Antibody Fv design against the B5 domain of phenylalanine–tRNA ligase

The site on the B5 domain of the Blochmanniella floridana phenylalanine–tRNA ligase beta subunit poses a problem of mixed chemistry. Its strands and loops set isoleucines among lysine, glutamate, histidines and amides, so a binder has to cover hydrophobic surface without leaving buried polar groups unpaired.

Target: PKIKIIKLHRSKLNMILGFYIPDQKIINILTNLGFQVETQGHNWIVSTPSWRFDINIEENVISEIIRIYGYNHIPK

Starting Fv: VH: QITLKESGPTLVKPTQTLTLTCTFSGFSLSTSEYGVSWIRQPPGKALEWLASIDWDDGKSYNPSLKSRLTVTKDTSKNQVVLTMTNMDPVDTATYYCARSDDNILEYWGQGTLVTVSS VL: DIQMTQSPSSLSTSVGDRVTITCRASQDVIILVAWYQQKPGKAPKLLIYDTSKLQSGVASRFSGSGSGTDFTFTISSLQPEDVATYFCQQSKNNLYTFGQGTKLEIK

Co-folded model of the target and the binder:
Amino acid sequence: PKIKIIKLHRSKLNMILGFYIPDQKIINILTNLGFQVETQGHNWIVSTPSWRFDINIEENVISEIIRIYGYNHIPK
Amino acid sequence: QITLKESGPTLVKPTQTLTLTCTFSGFSLSTSEYGVSWIRQPPGKALEWLASIDWDDGKSYNPSLKSRLTVTKDTSKNQVVLTMTNMDPVDTATYYCARSDDNILEYWGQGTLVTVSS
Amino acid sequence: DIQMTQSPSSLSTSVGDRVTITCRASQDVIILVAWYQQKPGKAPKLLIYDTSKLQSGVASRFSGSGSGTDFTFTISSLQPEDVATYFCQQSKNNLYTFGQGTKLEIK
């Protein structure tokens, strides 16, 4: 299985969410899901776990963040 | 349309301080998440990055030149200013400013040649 | 400081040939490599970013690959307008370094 390297943009994450999540929280969510995370400026470079064949593009990573964070924090 | 243009002196004497201004249009550092970077190129030689400044006033500098460089911005004028102290003839180069997006240099100015000589 | 070693320093080849230029980073730069084209008297033009992504408006004959420390830039079929100097650039940790350039000519 091929590890995918995906750039996660703060601006795209904020646009889709409509609110801000602190950097450390994003890093914790992703590392707890098995991603390796490197910070690059305001963005992150994430390496997929070898068993996540369903994660191929940035939108997939954003969906994972929304699912984990939103479960605990979405007011609606 | 995005444009950037470098301005400042074209001739500088050794030991003097160089001040260059990048004036840009088609984007704003107050309403976008872009940055401006300064890069130089001695005649016939490789590109060398000098400094960058982001919309949120984050700054980064080439470590080998950091003590000589200052980058600032005036968002209301769409300008970024580079100051480089203690100029030497080896600093003769074309100086470029470029818009950066996530450290990718998408749009470049035409460059200005700065000659350092007595 | 991350050094980018670019190879070859110059290259002369024929229209229609496949061109390959390589860059080696002195440290792991993940995928944070871009490639620029510079014609005489002009500013560099971005062609490839994040190792393999084609910048908007750039011809599809240009491509990039690699990861970690070894990176390759390819022109699948050289055209007359591709005569230029090509530079790689890494940007890890918001610190940029460029390769020394490859001068490409047609013969």

Every binding verdict here is computed from a modelled structure, and nothing is measured. Numbering is sequential along each chain rather than by an antibody scheme. Binder residues carry VH or VL, and all others are the target's.

At the start, VL Ile30 packs against Ile5, Glu38 and Ile45, VL Ile31 against Ile5, and VL Leu32 against Gln40. VL Ser91 and VL Asn93 make backbone hydrogen bonds to Gln40. VL Asp50 and VH Asp102 form salt bridges with Lys7, and VH Asp102 also hydrogen-bonds to Asn43. VH Trp55 and VH Asp56 meet His42.

1. With glutamate in place of VH Asp54 (CDR-H2) and glycine in place of VL Asn93 (CDR-L3), predicted binding is about the same. VH 54 loses a marginal contact with His42, while the glycine keeps the backbone bond to Gln40, which evidently needs no side chain here. The starting design remains the best so far.

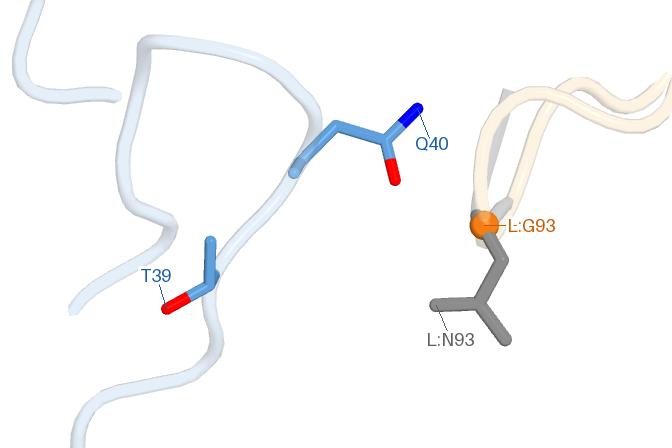
Glycine in place of VL Asn93 beside Thr39 and Gln40, with the old side chain gray, the new residue orange and the target's residues blue. Only one of the repeated predictions is pictured each time, with dashes for its possible hydrogen bonds; the text goes by what most predictions agree on, which may be fewer bonds.

2. Tryptophan in place of VL Asp50 (CDR-L2) and asparagine in place of VL Ser91 (CDR-L3) make predicted binding much weaker. The mutant cannot be placed reliably on the target. Trading an acidic partner of Lys7 for a bulky neutral ring is a plausible cause, though the edit beside Gln40 may contribute.

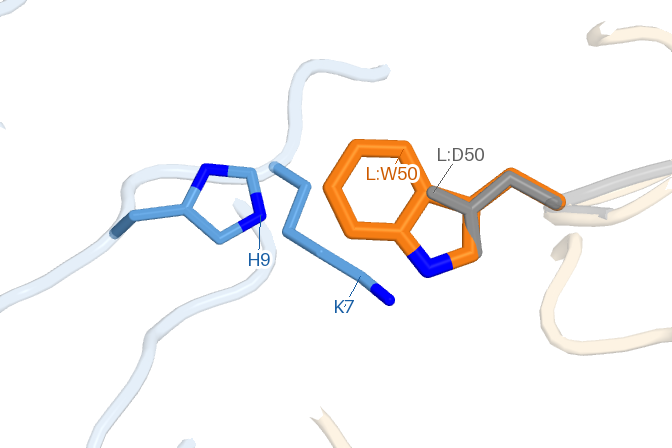
Tryptophan in place of VL Asp50, overlaid on the earlier pose near Lys7 and His9.

3. Leucine in place of VH Tyr34 (CDR-H1), tyrosine in place of VL Lys92 and aspartate in place of VL Asn94 (both CDR-L3) give a poorer predicted binder. Its pose is uncertain, and the old residues make only marginal contacts at most. The VL edits add net negative charge near Glu38, which may repel it.

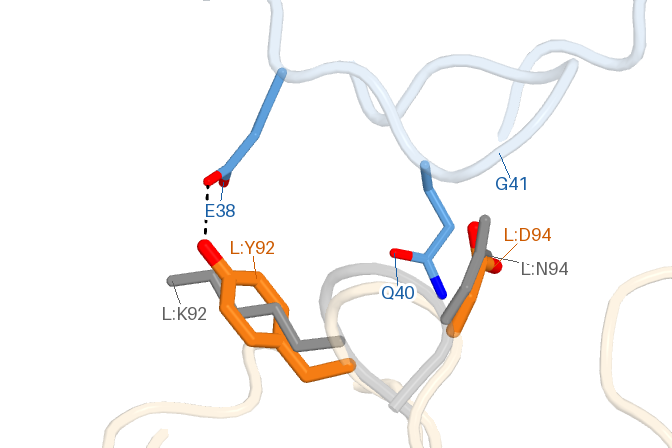
Tyrosine in place of VL Lys92 and aspartate in place of VL Asn94, with Glu38, Gln40 and Gly41.

4. With proline in place of VH Ser32 (CDR-H1) and lysine in place of VL Ile30 (CDR-L1), predicted affinity increases. The lysine gives up Ile5 but still lies against Glu38 and Ile45, and adds a salt bridge to Glu38. A hydrocarbon stem with a charged tip seems suited to this mixed patch. The proline rests on Ser11, where serine has no steady contact, and VH Glu33 gains hydrogen bonds to Ser11 and Asn43, although VH Asp102 loses its own to Asn43. Either edit could be responsible, and both carry forward.

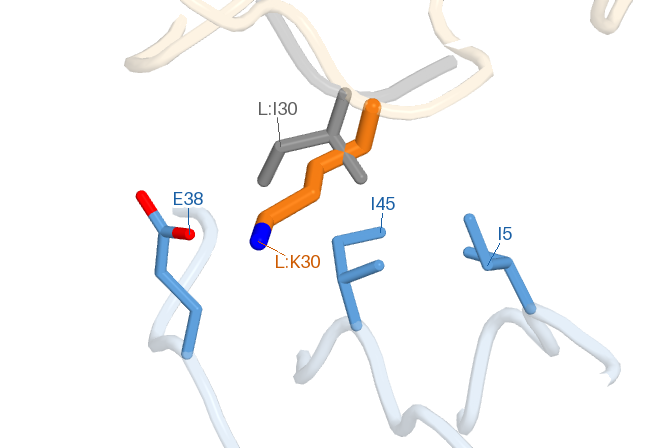
Lysine in place of VL Ile30, with Ile5, Glu38 and Ile45.

5. Glycine in place of VH Glu33 (CDR-H1) and glutamate in place of VH Asn103 (CDR-H3) leave predicted affinity essentially unchanged. VH 33 loses its contacts with His9, Ser11 and Asn43. VH 103, previously just grazing Gln40, gains a salt bridge to Lys7 as VH Asp102 loses one. The changes may offset each other, and the mutant is not kept.

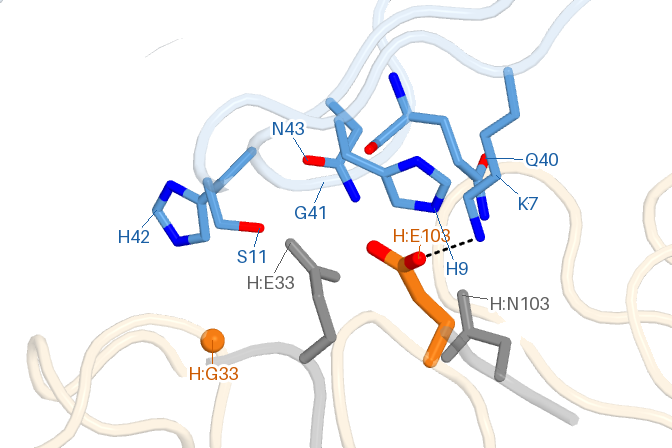
Glutamate in place of VH Asn103 and glycine in place of VH Glu33, with target residues including Lys7, His9, Ser11 and Asn43.

6. Glycine in place of VH Glu33 and glutamate in place of VH Asn103, now with tyrosine in place of VL Ser91, are predicted to boost binding. Only the tyrosine separates this from mutant 5, so it earns the credit in this background. It makes the same backbone bond to Gln40 as serine, so its own contacts do not explain the gain. The effect may be indirect: VH Asp102 exchanges its Lys7 salt bridge for a hydrogen bond to Asn43, and VH Glu103 only grazes Gln40 and Gly41. All three edits carry forward.

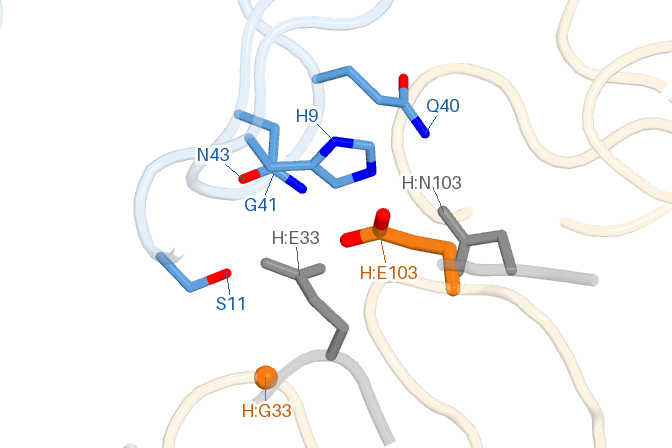
Glycine in place of VH Glu33 and glutamate in place of VH Asn103, with His9, Ser11, Gln40, Gly41 and Asn43.

7. With asparagine in place of VH Asp102 (CDR-H3) and isoleucine in place of VL Asn94, predicted affinity decreases sharply. No dependable pose emerges. The neutral amide may be a poorer partner for Asn43 than the carboxylate, or isoleucine may fit badly beside Gln40 and Gly41.

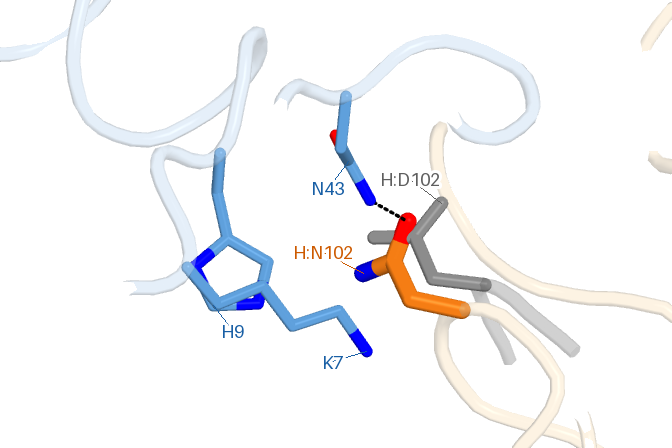
Asparagine in place of VH Asp102, with Lys7, His9 and Asn43.

8. Alanine in place of VL Thr51 (CDR-L2) and glycine in place of VL Asn93 make predicted binding stronger. The contacts do not show why: VL 51 has no steady target contact in either form, and VL 93 keeps its backbone bond to Gln40. Glycine may ease the loop's conformation, but it brings no net gain in mutant 1, so the alanine or the changed background may matter. Both edits join the best design so far.

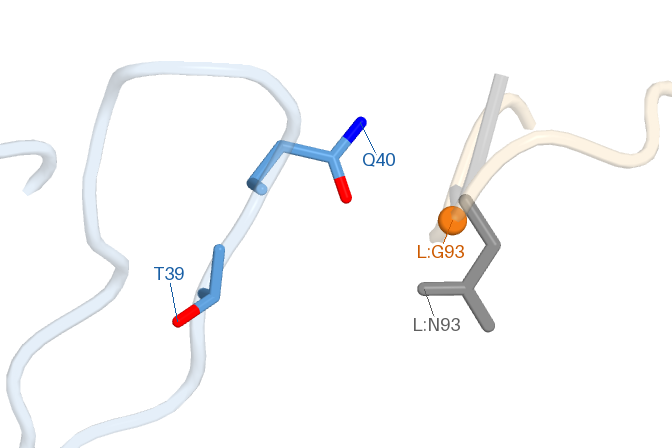
Glycine in place of VL Asn93, with Thr39 and Gln40.

9. Tyrosine in place of VL Ile31 (CDR-L1), tryptophan in place of VL Asp50 and leucine in place of VL Lys92 are predicted to diminish binding greatly. In the best design so far, these positions respectively pack against Ile5 and form salt bridges with Lys7 and Glu38. The new pose is too uncertain to read, but neither tryptophan nor leucine can form a salt bridge, a likely part of the cost.

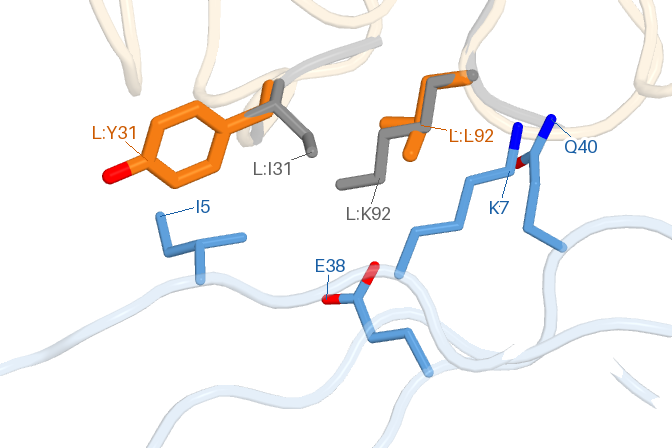
Leucine in place of VL Lys92 and tyrosine in place of VL Ile31, overlaid on the earlier pose with Ile5, Lys7, Glu38 and Gln40.

10. Tyrosine in place of VH Gly33 and histidine in place of VH Trp55 (CDR-H2) yield a far poorer predicted binder. Where glycine only brushes His42, tyrosine lies against Arg10, Ser11 and His42, and the histidine keeps tryptophan's contact with His42. More contact therefore need not help. The smaller ring at VH 55 may cover His42 less well, or the tyrosine may crowd its loop.

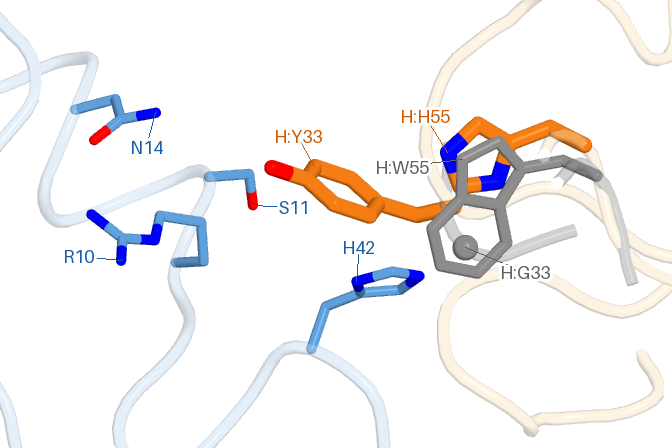
Tyrosine in place of VH Gly33 and histidine in place of VH Trp55, with Arg10, Ser11, Asn14 and His42.

11. With asparagine in place of VH Glu103 and aspartate in place of VL Gly93, predicted binding is much weaker. The asparagine turns a marginal contact with Gln40 into a hydrogen bond, and VL 93 keeps its backbone bond, so the contacts leave the loss unexplained. Aspartate may strain the loop or bring an unwelcome charge toward the strand bearing Glu38.

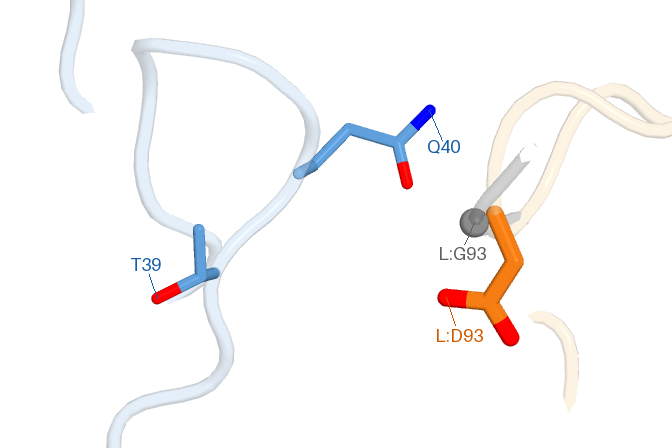
Aspartate in place of VL Gly93, with Thr39 and Gln40.

12. Glutamate in place of both VH Pro32 and VL Asp50 decreases predicted affinity. VH 32 goes from brushing His42 to resting on Ser11 and hydrogen-bonding to Asn14. The longer acid at VL 50 lies against Lys7 and bonds to His9 but loses its salt bridge, while VH Glu103 gains one with Lys7. This suggests that reach matters as well as charge, though losing the proline may also cost.

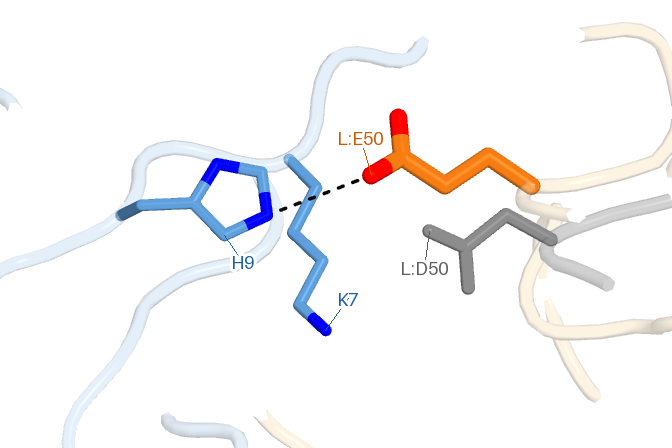
Glutamate in place of VL Asp50, with Lys7 and His9.

13. The mutant with glutamine in place of both VH Pro32 and VL Tyr91, and leucine in place of VL Gly93, is a much poorer predicted binder. VH 32 merely shifts a glancing contact from His42 to Arg10, and both backbone bonds to Gln40 persist. The contacts offer little explanation, but the VL side chains may govern the shape of CDR-L3.

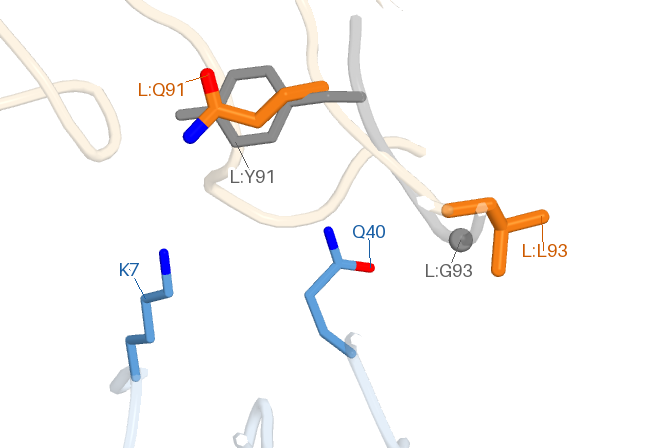
Glutamine in place of VL Tyr91 and leucine in place of VL Gly93, with Lys7 and Gln40.

14. Arginine in place of VH Glu103 and valine in place of VH Ile104, both in CDR-H3, are predicted to diminish binding severely. Only faint contacts disappear, with Gln40 and Gly41 for the first and Lys7 for the second. Reversing a charge within reach of Lys7 may be the larger problem.

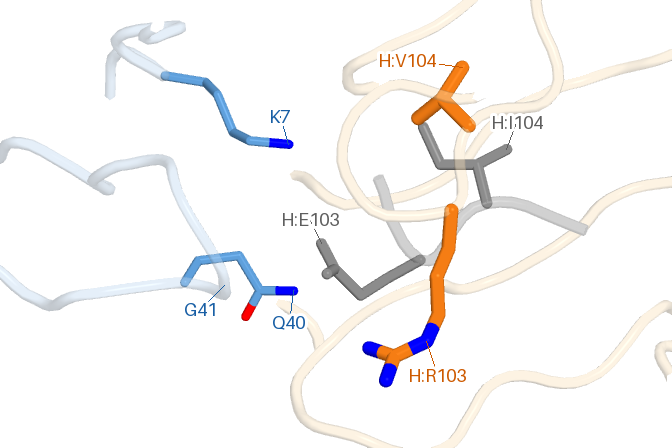
Arginine in place of VH Glu103 and valine in place of VH Ile104, with Lys7, Gln40 and Gly41.

15. With glutamine in place of VH Pro32 and tyrosine in place of VH Gly33, predicted binding is weaker. Both old residues brush His42, and neither new one contacts the target steadily. Proline and glycine have unusual backbone preferences, so the pair may serve mainly to shape CDR-H1.

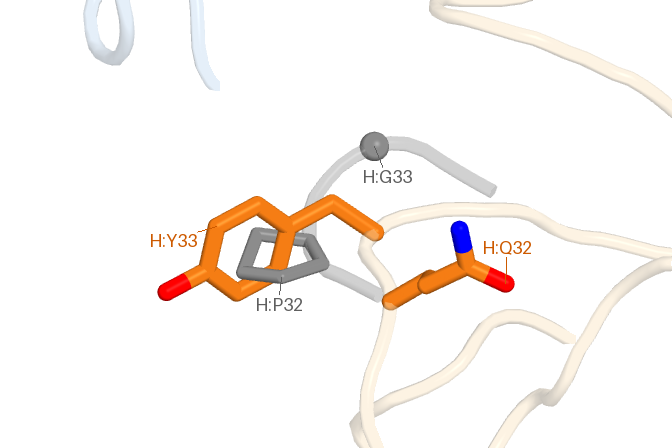
Glutamine in place of VH Pro32 and tyrosine in place of VH Gly33, with the earlier binder overlaid on the new pose.

The best design overall is mutant 8, with a confidently modelled interface and much stronger predicted binding than the start. It carries VH Pro32, VH Gly33, VH Glu103, VL Lys30, VL Ala51, VL Tyr91 and VL Gly93.

Final Fv: VH: QITLKESGPTLVKPTQTLTLTCTFSGFSLSTPGYGVSWIRQPPGKALEWLASIDWDDGKSYNPSLKSRLTVTKDTSKNQVVLTMTNMDPVDTATYYCARSDDEILEYWGQGTLVTVSS VL: DIQMTQSPSSLSTSVGDRVTITCRASQDVKILVAWYQQKPGKAPKLLIYDASKLQSGVASRFSGSGSGTDFTFTISSLQPEDVATYFCQQYKGNLYTFGQGTKLEIK

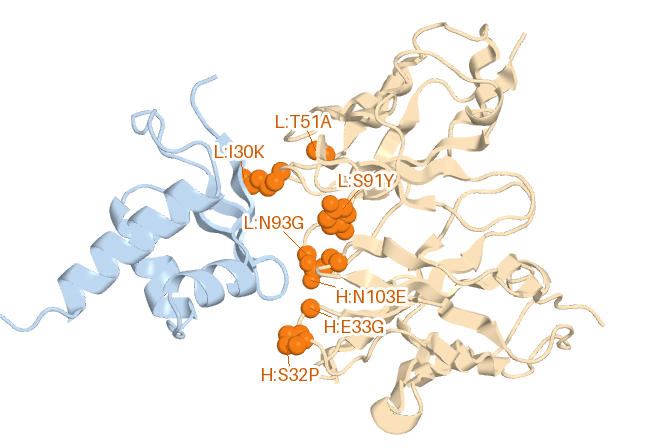
The final complex, with the target pale blue, the binder pale orange and side chains that differ from the start as orange spheres.

Against this target, the predictions favor aliphatic packing flanked by matched charges. VL Lys30, VL Ile31 and VL Leu32 together cover Ile5, Ile45 and Gln40. A short acid at VL 50 pairs with Lys7, and in the final model it is VL Lys92, rather than VL Lys30, that pairs with Glu38. VL Tyr91 and VL Gly93 hold Gln40 through backbone bonds. A large aromatic at VH 55 lies against His42, and aspartate at VH 102 hydrogen-bonds to His42 and Asn43.

The predictions disfavor mutants that remove those charges, enlarge VL 50, put aspartate or leucine at VL 93, put tyrosine at VH 33, shrink VH 55 or make VH 103 positive. Each of these edits is tried only alongside others, so its individual cost remains an inference.